An antibody Fv against a MazF family regulator

The binder covers a surface of strands and loops on a MazF family transcriptional regulator from Ignavibacteriota, where nonpolar side chains and exposed backbone lie beside several lysines and an arginine. None of these binders has been made or assayed, so all structures and outcomes are computed predictions.

Target: MGAFTSGIVVLIPFPFSDLSQSKVRPALILAETKQNEYVLCQITSKAYSDSQAIEITNEDFQNGGLKKVSYVRTSKLFTGSGELFLSQAGELSNIKFNLIIDQIIQMFSSEKRKS

Starting design: VH: QVQLQESGPGLVQPSQSLSITCTVSGFSLKGYFFHWVRQSPGKGLEWLGVILDDDFEVYNAAFISRLSISKDNSKSQVFFKMNSLQTNDTAIYFCVRSPPLSLTLSYWGQGTLVTVSA VL: DVLMTQTPLSLPVSLGDQASISCRSSQTFLGSIFLRFLEWYLQKPGQSPKLLIYKLSNRYSGVPDRFSGSGSGTDFTLKISRVEAADLGVYYCFQAFVFPLTFGGGTKLEIK

The predicted pose of the binder on its target:
Amino acid sequence: MGAFTSGIVVLIPFPFSDLSQSKVRPALILAETKQNEYVLCQITSKAYSDSQAIEITNEDFQNGGLKKVSYVRTSKLFTGSGELFLSQAGELSNIKFNLIIDQIIQMFSSEKRKS
Amino acid sequence: QVQLQESGPGLVQPSQSLSITCTVSGFSLKGYFFHWVRQSPGKGLEWLGVILDDDFEVYNAAFISRLSISKDNSKSQVFFKMNSLQTNDTAIYFCVRSPPLSLTLSYWGQGTLVTVSA
Amino acid sequence: DVLMTQTPLSLPVSLGDQASISCRSSQTFLGSIFLRFLEWYLQKPGQSPKLLIYKLSNRYSGVPDRFSGSGSGTDFTLKISRVEAADLGVYYCFQAFVFPLTFGGGTKLEIK
Repeated sequence: MGAFTSGIVVLIPFPFSDLSQSKVRPALILAETKQNEYVLCQITSKAYSDSQAIEITNEDFQNGGLKKVSYVRTSKLFTGSGELFLSQAGELSNIKFNLIIDQIIQMFSSEKRKS
Repeated sequence: QVQLQESGPGLVQPSQSLSITCTVSGFSLKGYFFHWVRQSPGKGLEWLGVILDDDFEVYNAAFISRLSISKDNSKSQVFFKMNSLQTNDTAIYFCVRSPPLSLTLSYWGQGTLVTVSA
Repeated sequence: DVLMTQTPLSLPVSLGDQASISCRSSQTFLGSIFLRFLEWYLQKPGQSPKLLIYKLSNRYSGVPDRFSGSGSGTDFTLKISRVEAADLGVYYCFQAFVFPLTFGGGTKLEIK
């Protein structure tokens, strides 16, 4: 029922994909923050030596998918409006989605300040 | 003037592969999305897949195991390859372009008829 | 997959009539955001399909204002206020909300 939900991979114009050009790339919805606004994570076709990138294959989708082995760049978080989404490419399995969420939580927890 | 022209083999035997080339004129391939759509009497219009920016491709799940879409920007060509053809793959195959930042099917080639028969 | 069901399959008309073509989407992917991914295409005899309407109700460049699209929920309608000979052919609805992208089965607009 309703809008885009967490775990869905969408196609979105990436605001920082090129200097003067927008490019459409897949991104993972992590959470809805306000009506039709979302926190997303960039997906790329290469890991770019990113030790934090989590590999996803077509087997990690419970619906739809991407043809190529792809990488969720857990350090590349951004917000976006659902008005920008071109379509849904698929939905990750709960297991893979939770793994990604756990890694993002761990990244923030390591920065927690001590008194 | 924007044009898309499909070139395919016409006749293919069962179990063989199909290759179709879409030659594009009047614009650069960069920044546009290219779809393949086929039309048959039994299944009407079927969307097969799309090639996006930066080597991302999304295919119809029914075809993902035997379908490959690619492009060559320097030749202004988009390529379609489908393996293991059967007689029910007989259809008109269209190369289709979306406008920038959209999946709307705004420019269609004339299509090429592919007949699969023994 | 989102199933797009069109009715009627064939719509005989006289020139000058109003025509109305229906399209229903499957319930699995319904919502207000689906509306901006709903499109209509016309395929005239011997030609490739051509875009008529995108984002539910926006006419594509060169499409006469006698064509109008509307709808809500799962039910969508293409209306032609005064049918002309150039309007004859097969009309398809189309959704781009979720892959695979899917077409309706088509509605043939033809002369009585």

Numbering is sequential along each chain. H: and L: mark the binder's heavy and light chains, and unprefixed residues belong to the target. Each trial edits the parent, the best design so far.

Problem. H:Asp53, in CDR-H2, lies against Lys23 and hydrogen-bonds to the backbone of Val24. What does H:D53E do?

Solution. The ranking is unchanged, and the parent stays. Glutamate keeps both contacts, so the site seems to tolerate an acid one carbon longer.

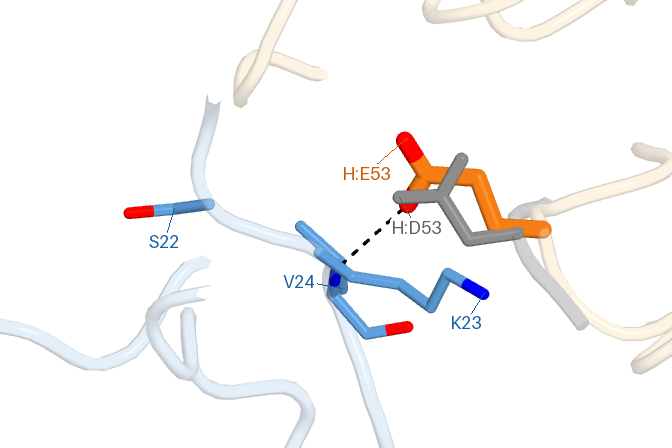
Close-up of H:D53E with Ser22, Lys23 and Val24, showing the old side chain in gray, the new one in orange and the target's residues in blue. Here and below, any dashes link polar atoms that lie close in one sampled model; some don't hold up in repeat predictions, and the text doesn't count them.

Problem. L:Leu101, in CDR-L3, only grazes Ser87. How does L:L101F fare?

Solution. It ranks about level and is not kept. The ring rests against Ser87, but a small polar residue probably offers it little nonpolar surface to bury.

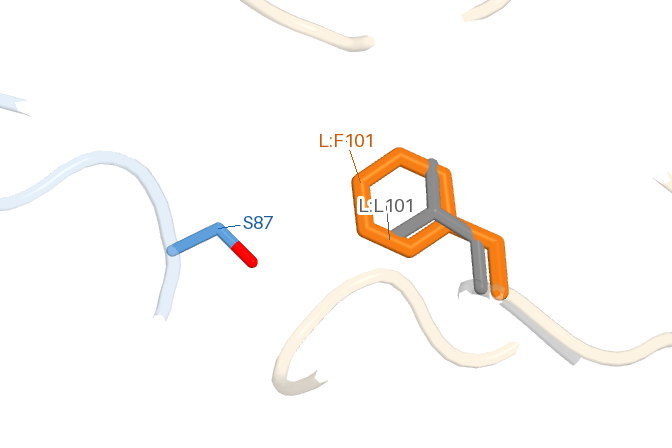
Close-up of L:L101F with Ser87.

Problem. H:Leu101, in CDR-H3, sits against Ser22. What follows from H:L101S?

Solution. This design ranks lower and is dropped. Serine only skims Pro13, Ser22, Val24 and Leu86, and L:Phe97 loses its packing against Gln88. The shorter side chain may leave this largely nonpolar patch underfilled.

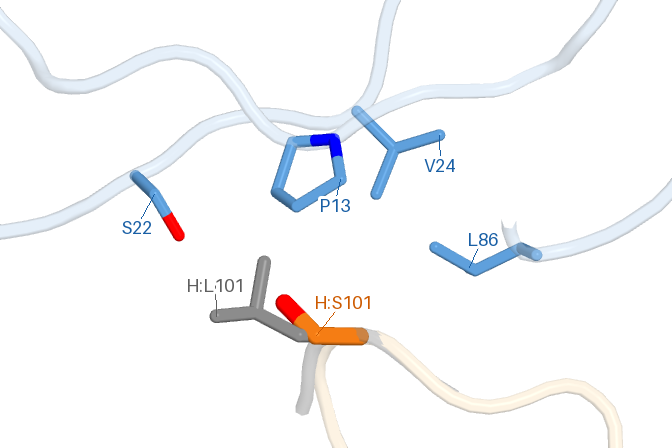
Close-up of H:L101S with Pro13, Ser22, Val24 and Leu86.

Problem. H:Tyr59, in CDR-H2, touches Lys67, and L:Phe37, in CDR-L1, touches Leu86. What happens with H:Y59Q and L:F37Y together?

Solution. The pair ranks higher, and both edits enter the parent. H:Gln59 still touches Lys67. L:Tyr37 keeps Leu86 and adds a hydrogen bond to the backbone of Phe85, while L:Arg36 loses its own bond there. A hydroxyl on an already seated ring is a plausible benefit, but neither edit is tested alone, so the credit cannot be divided.

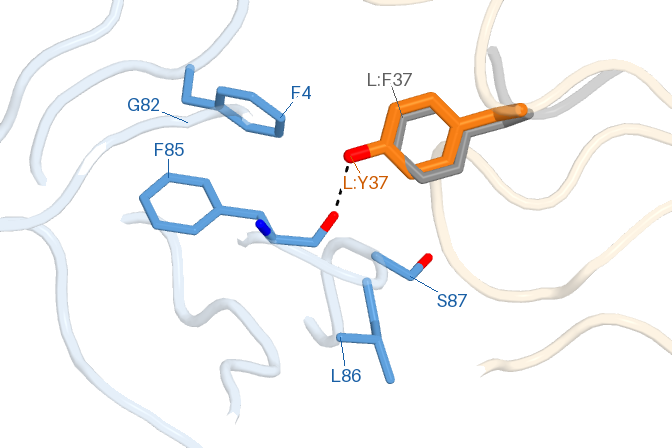
Close-up of L:F37Y with Phe85, Leu86 and Ser87.

Problem. L:Phe99, in CDR-L3, contacts Leu11, Ser87, Gln88 and Ala89, and its backbone hydrogen-bonds to that of Gln88. What does L:F99V bring?

Solution. Valine ranks higher and is carried forward. It keeps the backbone bond and the packing against Gln88 and Ala89. H:Val58 now reaches Leu11 and L:Tyr37 settles against Phe85, although contacts with Lys67, Ala3 and Gly82 are lost elsewhere. Removing the ring may let neighboring binder residues fit more closely.

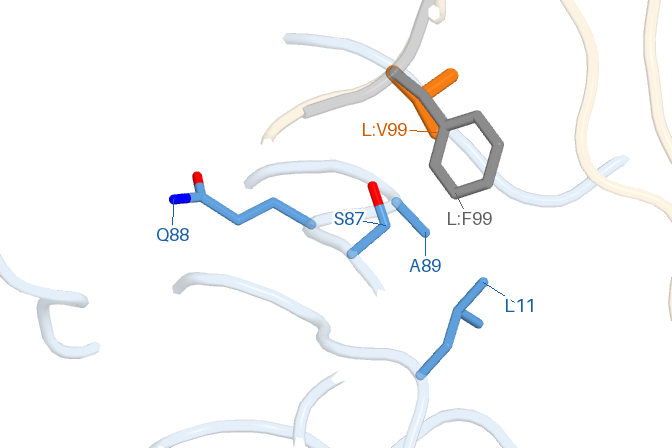
Close-up of L:F99V with Leu11, Ser87, Gln88 and Ala89.

Problem. In CDR-L1, L:Leu30 brushes Met1, Gly2 and Ala3, and L:Arg36 leans on Glu83. What is the effect of L:L30F with L:R36Y?

Solution. The ranking holds steady, and neither edit is kept. L:Phe30 only brushes Ala3, and L:Tyr36 finds no stable contact. Unless the edits offset each other, the arginine's contact with Glu83 seems to matter little in this parent.

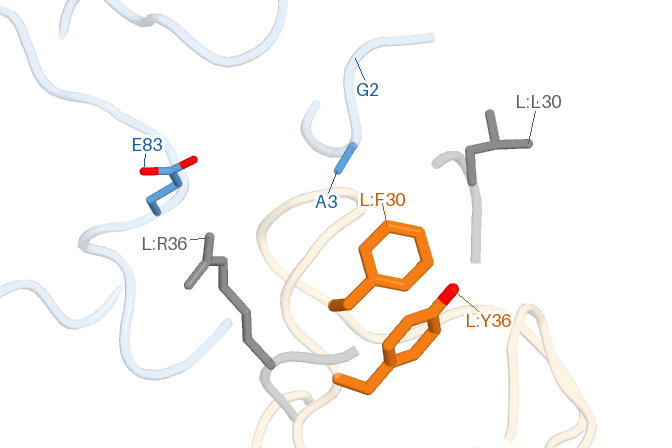
Close-up of L:R36Y and L:L30F with Gly2, Ala3 and Glu83.

Problem. L:Val98, in CDR-L3, rests on Gln88. Where does L:V98I rank?

Solution. It ties with the parent, which stays. Isoleucine rests on the same residue, so its extra carbon apparently finds nothing new to cover.

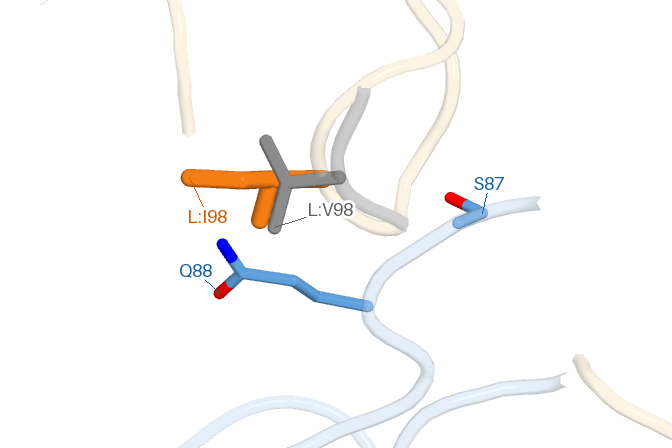
Close-up of L:V98I with Ser87 and Gln88.

Problem. In the present parent, H:Asp53 still contacts Lys23 and bonds to the Val24 backbone. What does H:D53E do in this setting?

Solution. Again the ranking barely moves, and aspartate stays. Glutamate reproduces both contacts, supporting the idea that either acid suits this spot beside a lysine.

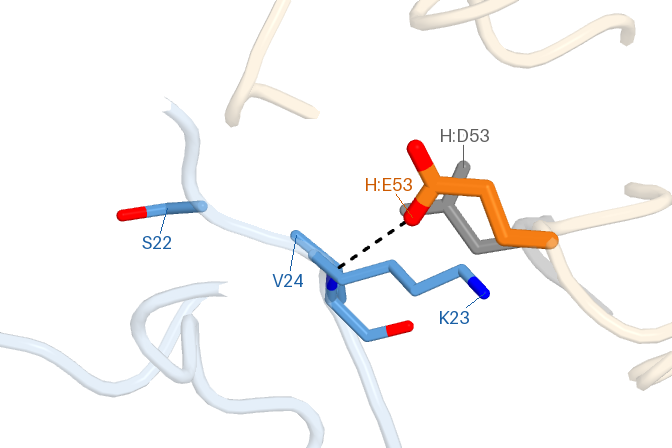
Close-up of H:D53E with Ser22, Lys23 and Val24.

Problem. H:Gly31, in CDR-H1, has no stable target contact, while H:Leu101 now lies against Pro13 and Ser22. How do H:G31D and H:L101S fare together?

Solution. They rank about the same as the parent and are set aside. H:Asp31 just reaches Gln21, and H:Ser101 only grazes Leu86. Elsewhere H:Leu103 gains Ser87, and L:Ile33 and L:Phe97 gain Ala3. These shifts might compensate for the shorter side chain, but the contacts do not settle why serine costs nothing evident here.

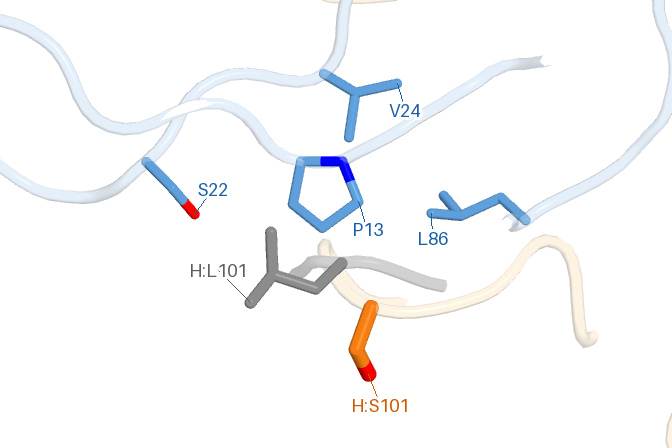
Close-up of H:L101S with Pro13, Ser22, Val24 and Leu86.

Problem. H:Asp53 holds Lys23 and the Val24 backbone, and H:Leu103, in CDR-H3, packs against Leu86. What comes of H:D53Y with H:L103F?

Solution. The combination ranks lower, so the parent stands. H:Tyr53 touches Phe16 and Lys23 but gives up the hydrogen bond and the negative charge. H:Phe103 spreads over Leu11, Leu86 and Ser87, while H:Val58 loses Ala89 and L:Tyr37 loses its packing against Phe85. Lost polar pairing or crowding could each be responsible.

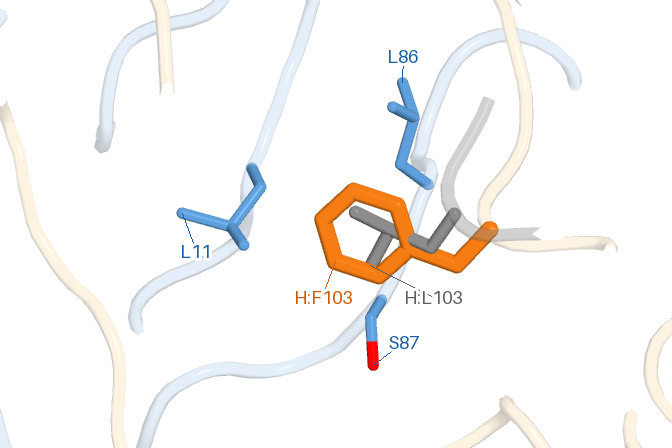
Close-up of H:L103F with Leu11, Leu86 and Ser87.

Problem. H:Leu101 touches Pro13 and Ser22, and L:Val99 touches Gln88 and Ala89, with a backbone bond to Gln88. What happens under H:L101S and L:V99F?

Solution. The result ranks lower and is discarded. H:Ser101 hydrogen-bonds to Ser22, and L:Phe99 regains Leu11 and Ser87. However, H:Val58 loses Leu11 and Ala89, and H:Asp53 loses its bond to Val24. This fits the idea that the ring displaces its neighbors, though the serine may share the blame.

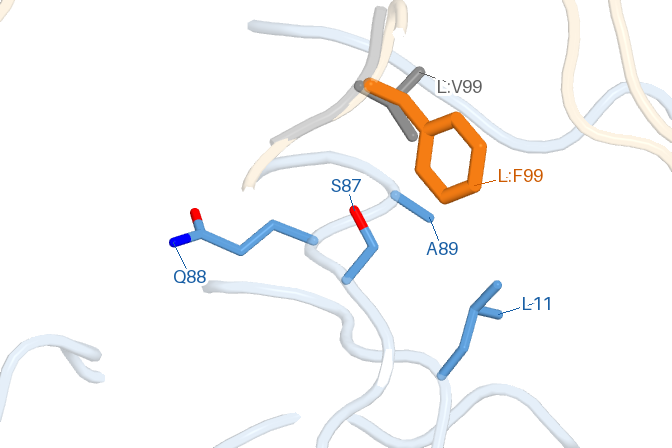
Close-up of L:V99F with Leu11, Ser87, Gln88 and Ala89.

Problem. H:Leu103 packs against Leu86. What does H:L103E do on its own?

Solution. It ranks far lower and is rejected. Glutamate makes no stable target contact, and L:Phe97 loses its backbone bond to Ser87. A carboxylate is costly to strip of water, and the nonpolar Leu86 offers nothing in return, which probably explains the large drop.

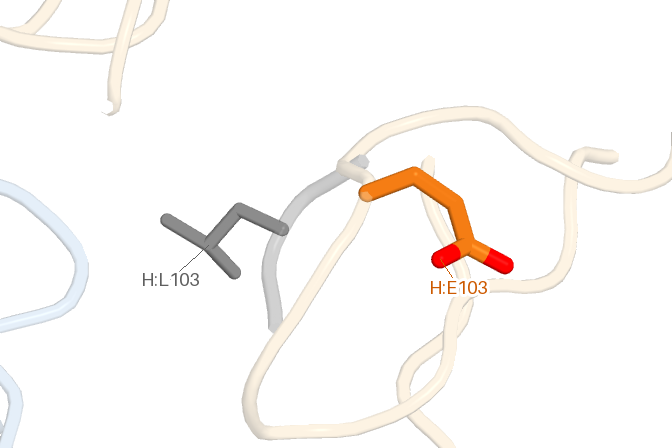
Close-up of H:L103E, with the old binder laid onto the new pose and no target residue drawn.

Problem. L:Phe97, in CDR-L3, lies against Phe4, and its backbone bonds to Ser87 and Gln88. How does L:F97S compare?

Solution. Serine ranks lower, and phenylalanine stays. Both backbone bonds survive, but the Phe4 contact disappears, as does packing elsewhere against Ala89 and Phe85. The ring therefore seems to contribute something the backbone cannot supply.

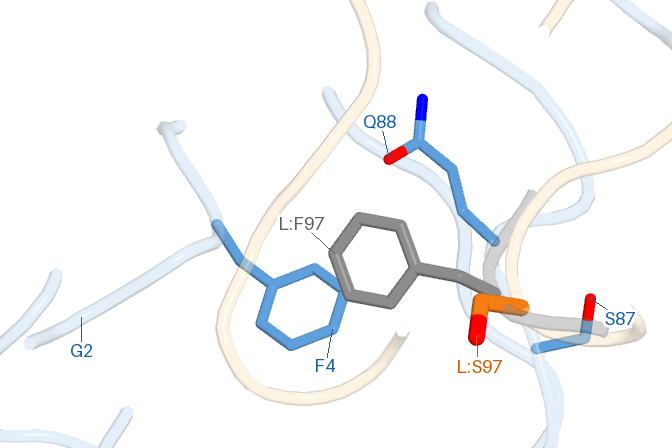
Close-up of L:F97S with Phe4, Ser87 and Gln88.

Problem. L:Val99 packs against Gln88 and Ala89 and bonds to the Gln88 backbone. What about L:V99A?

Solution. Alanine ranks alongside valine, which is retained. It keeps the backbone bond and the Ala89 contact, giving up the packing against Gln88. Taken with the phenylalanine results, this suggests that the position needs its backbone pairing and little bulk.

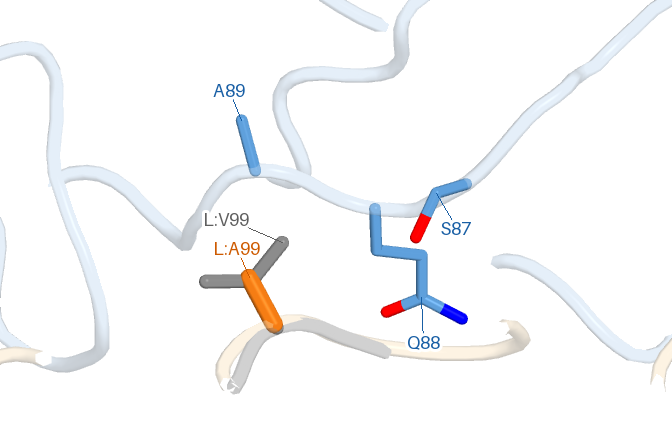
Close-up of L:V99A with Ser87, Gln88 and Ala89.

Problem. H:Leu101 sits against Pro13 and Ser22. What does H:L101R change?

Solution. The ranking stays about the same, and so the parent remains. Arginine covers Pro13 and hydrogen-bonds to Ser22. Its long carbon stem may stand in for leucine, providing the reach that serine lacks.

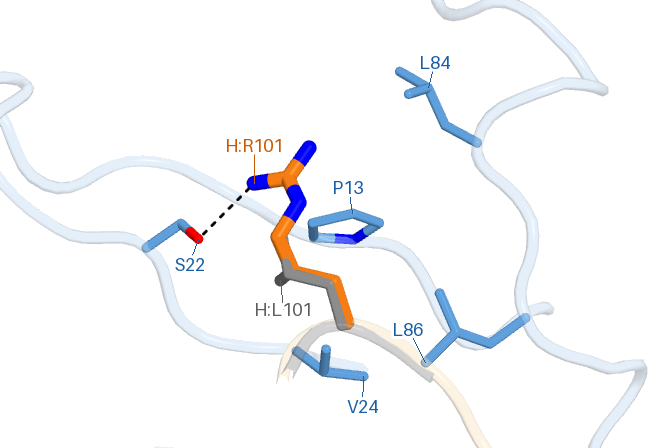
Close-up of H:L101R with Pro13, Ser22, Val24 and Leu86.

The best design overall carries H:Y59Q, L:F37Y and L:F99V. It ranks higher than the start, and its interface is predicted with confidence.

Final design: VH: QVQLQESGPGLVQPSQSLSITCTVSGFSLKGYFFHWVRQSPGKGLEWLGVILDDDFEVQNAAFISRLSISKDNSKSQVFFKMNSLQTNDTAIYFCVRSPPLSLTLSYWGQGTLVTVSA VL: DVLMTQTPLSLPVSLGDQASISCRSSQTFLGSIFLRYLEWYLQKPGQSPKLLIYKLSNRYSGVPDRFSGSGSGTDFTLKISRVEAADLGVYYCFQAFVVPLTFGGGTKLEIK

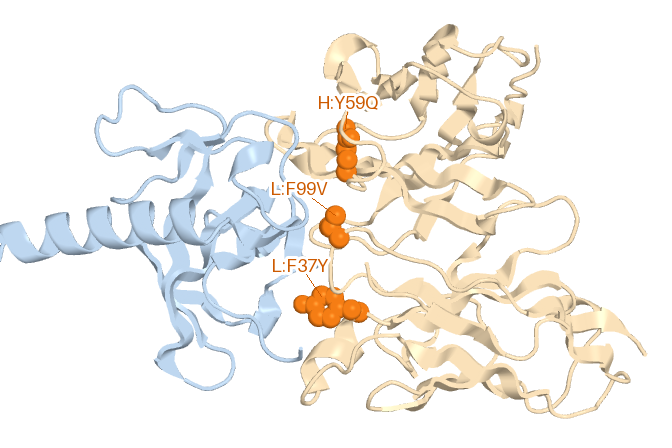
The whole final complex, with the target in pale blue, the binder in pale orange and the side chains that differ from the start as orange spheres.

What does this target want from a binder? The predictions favor CDR-L3 backbone bonds to Ser87 and Gln88, with an aromatic ring at L:97 against Phe4 and a small side chain, valine or alanine, at L:99. They favor leucine at H:103 against Leu86, and leucine or arginine at H:101 over Pro13. Tyrosine at L:37, bonded to the Phe85 backbone, is favored in combination with glutamine at H:59.

In CDR-H2, either acid suits H:53 beside Lys23. The modelled interface also includes H:Asp54 salt-bridged to Lys23 and Arg25, H:Phe56 against Pro26 and Ile43, and H:Glu57 bonded to the Lys67 backbone, though no trial edits these.

Above all, the predictions argue against an acid at H:103. They also disfavor serine at L:97, phenylalanine at L:99, paired aromatics at H:53 and H:103 and, less consistently, serine at H:101.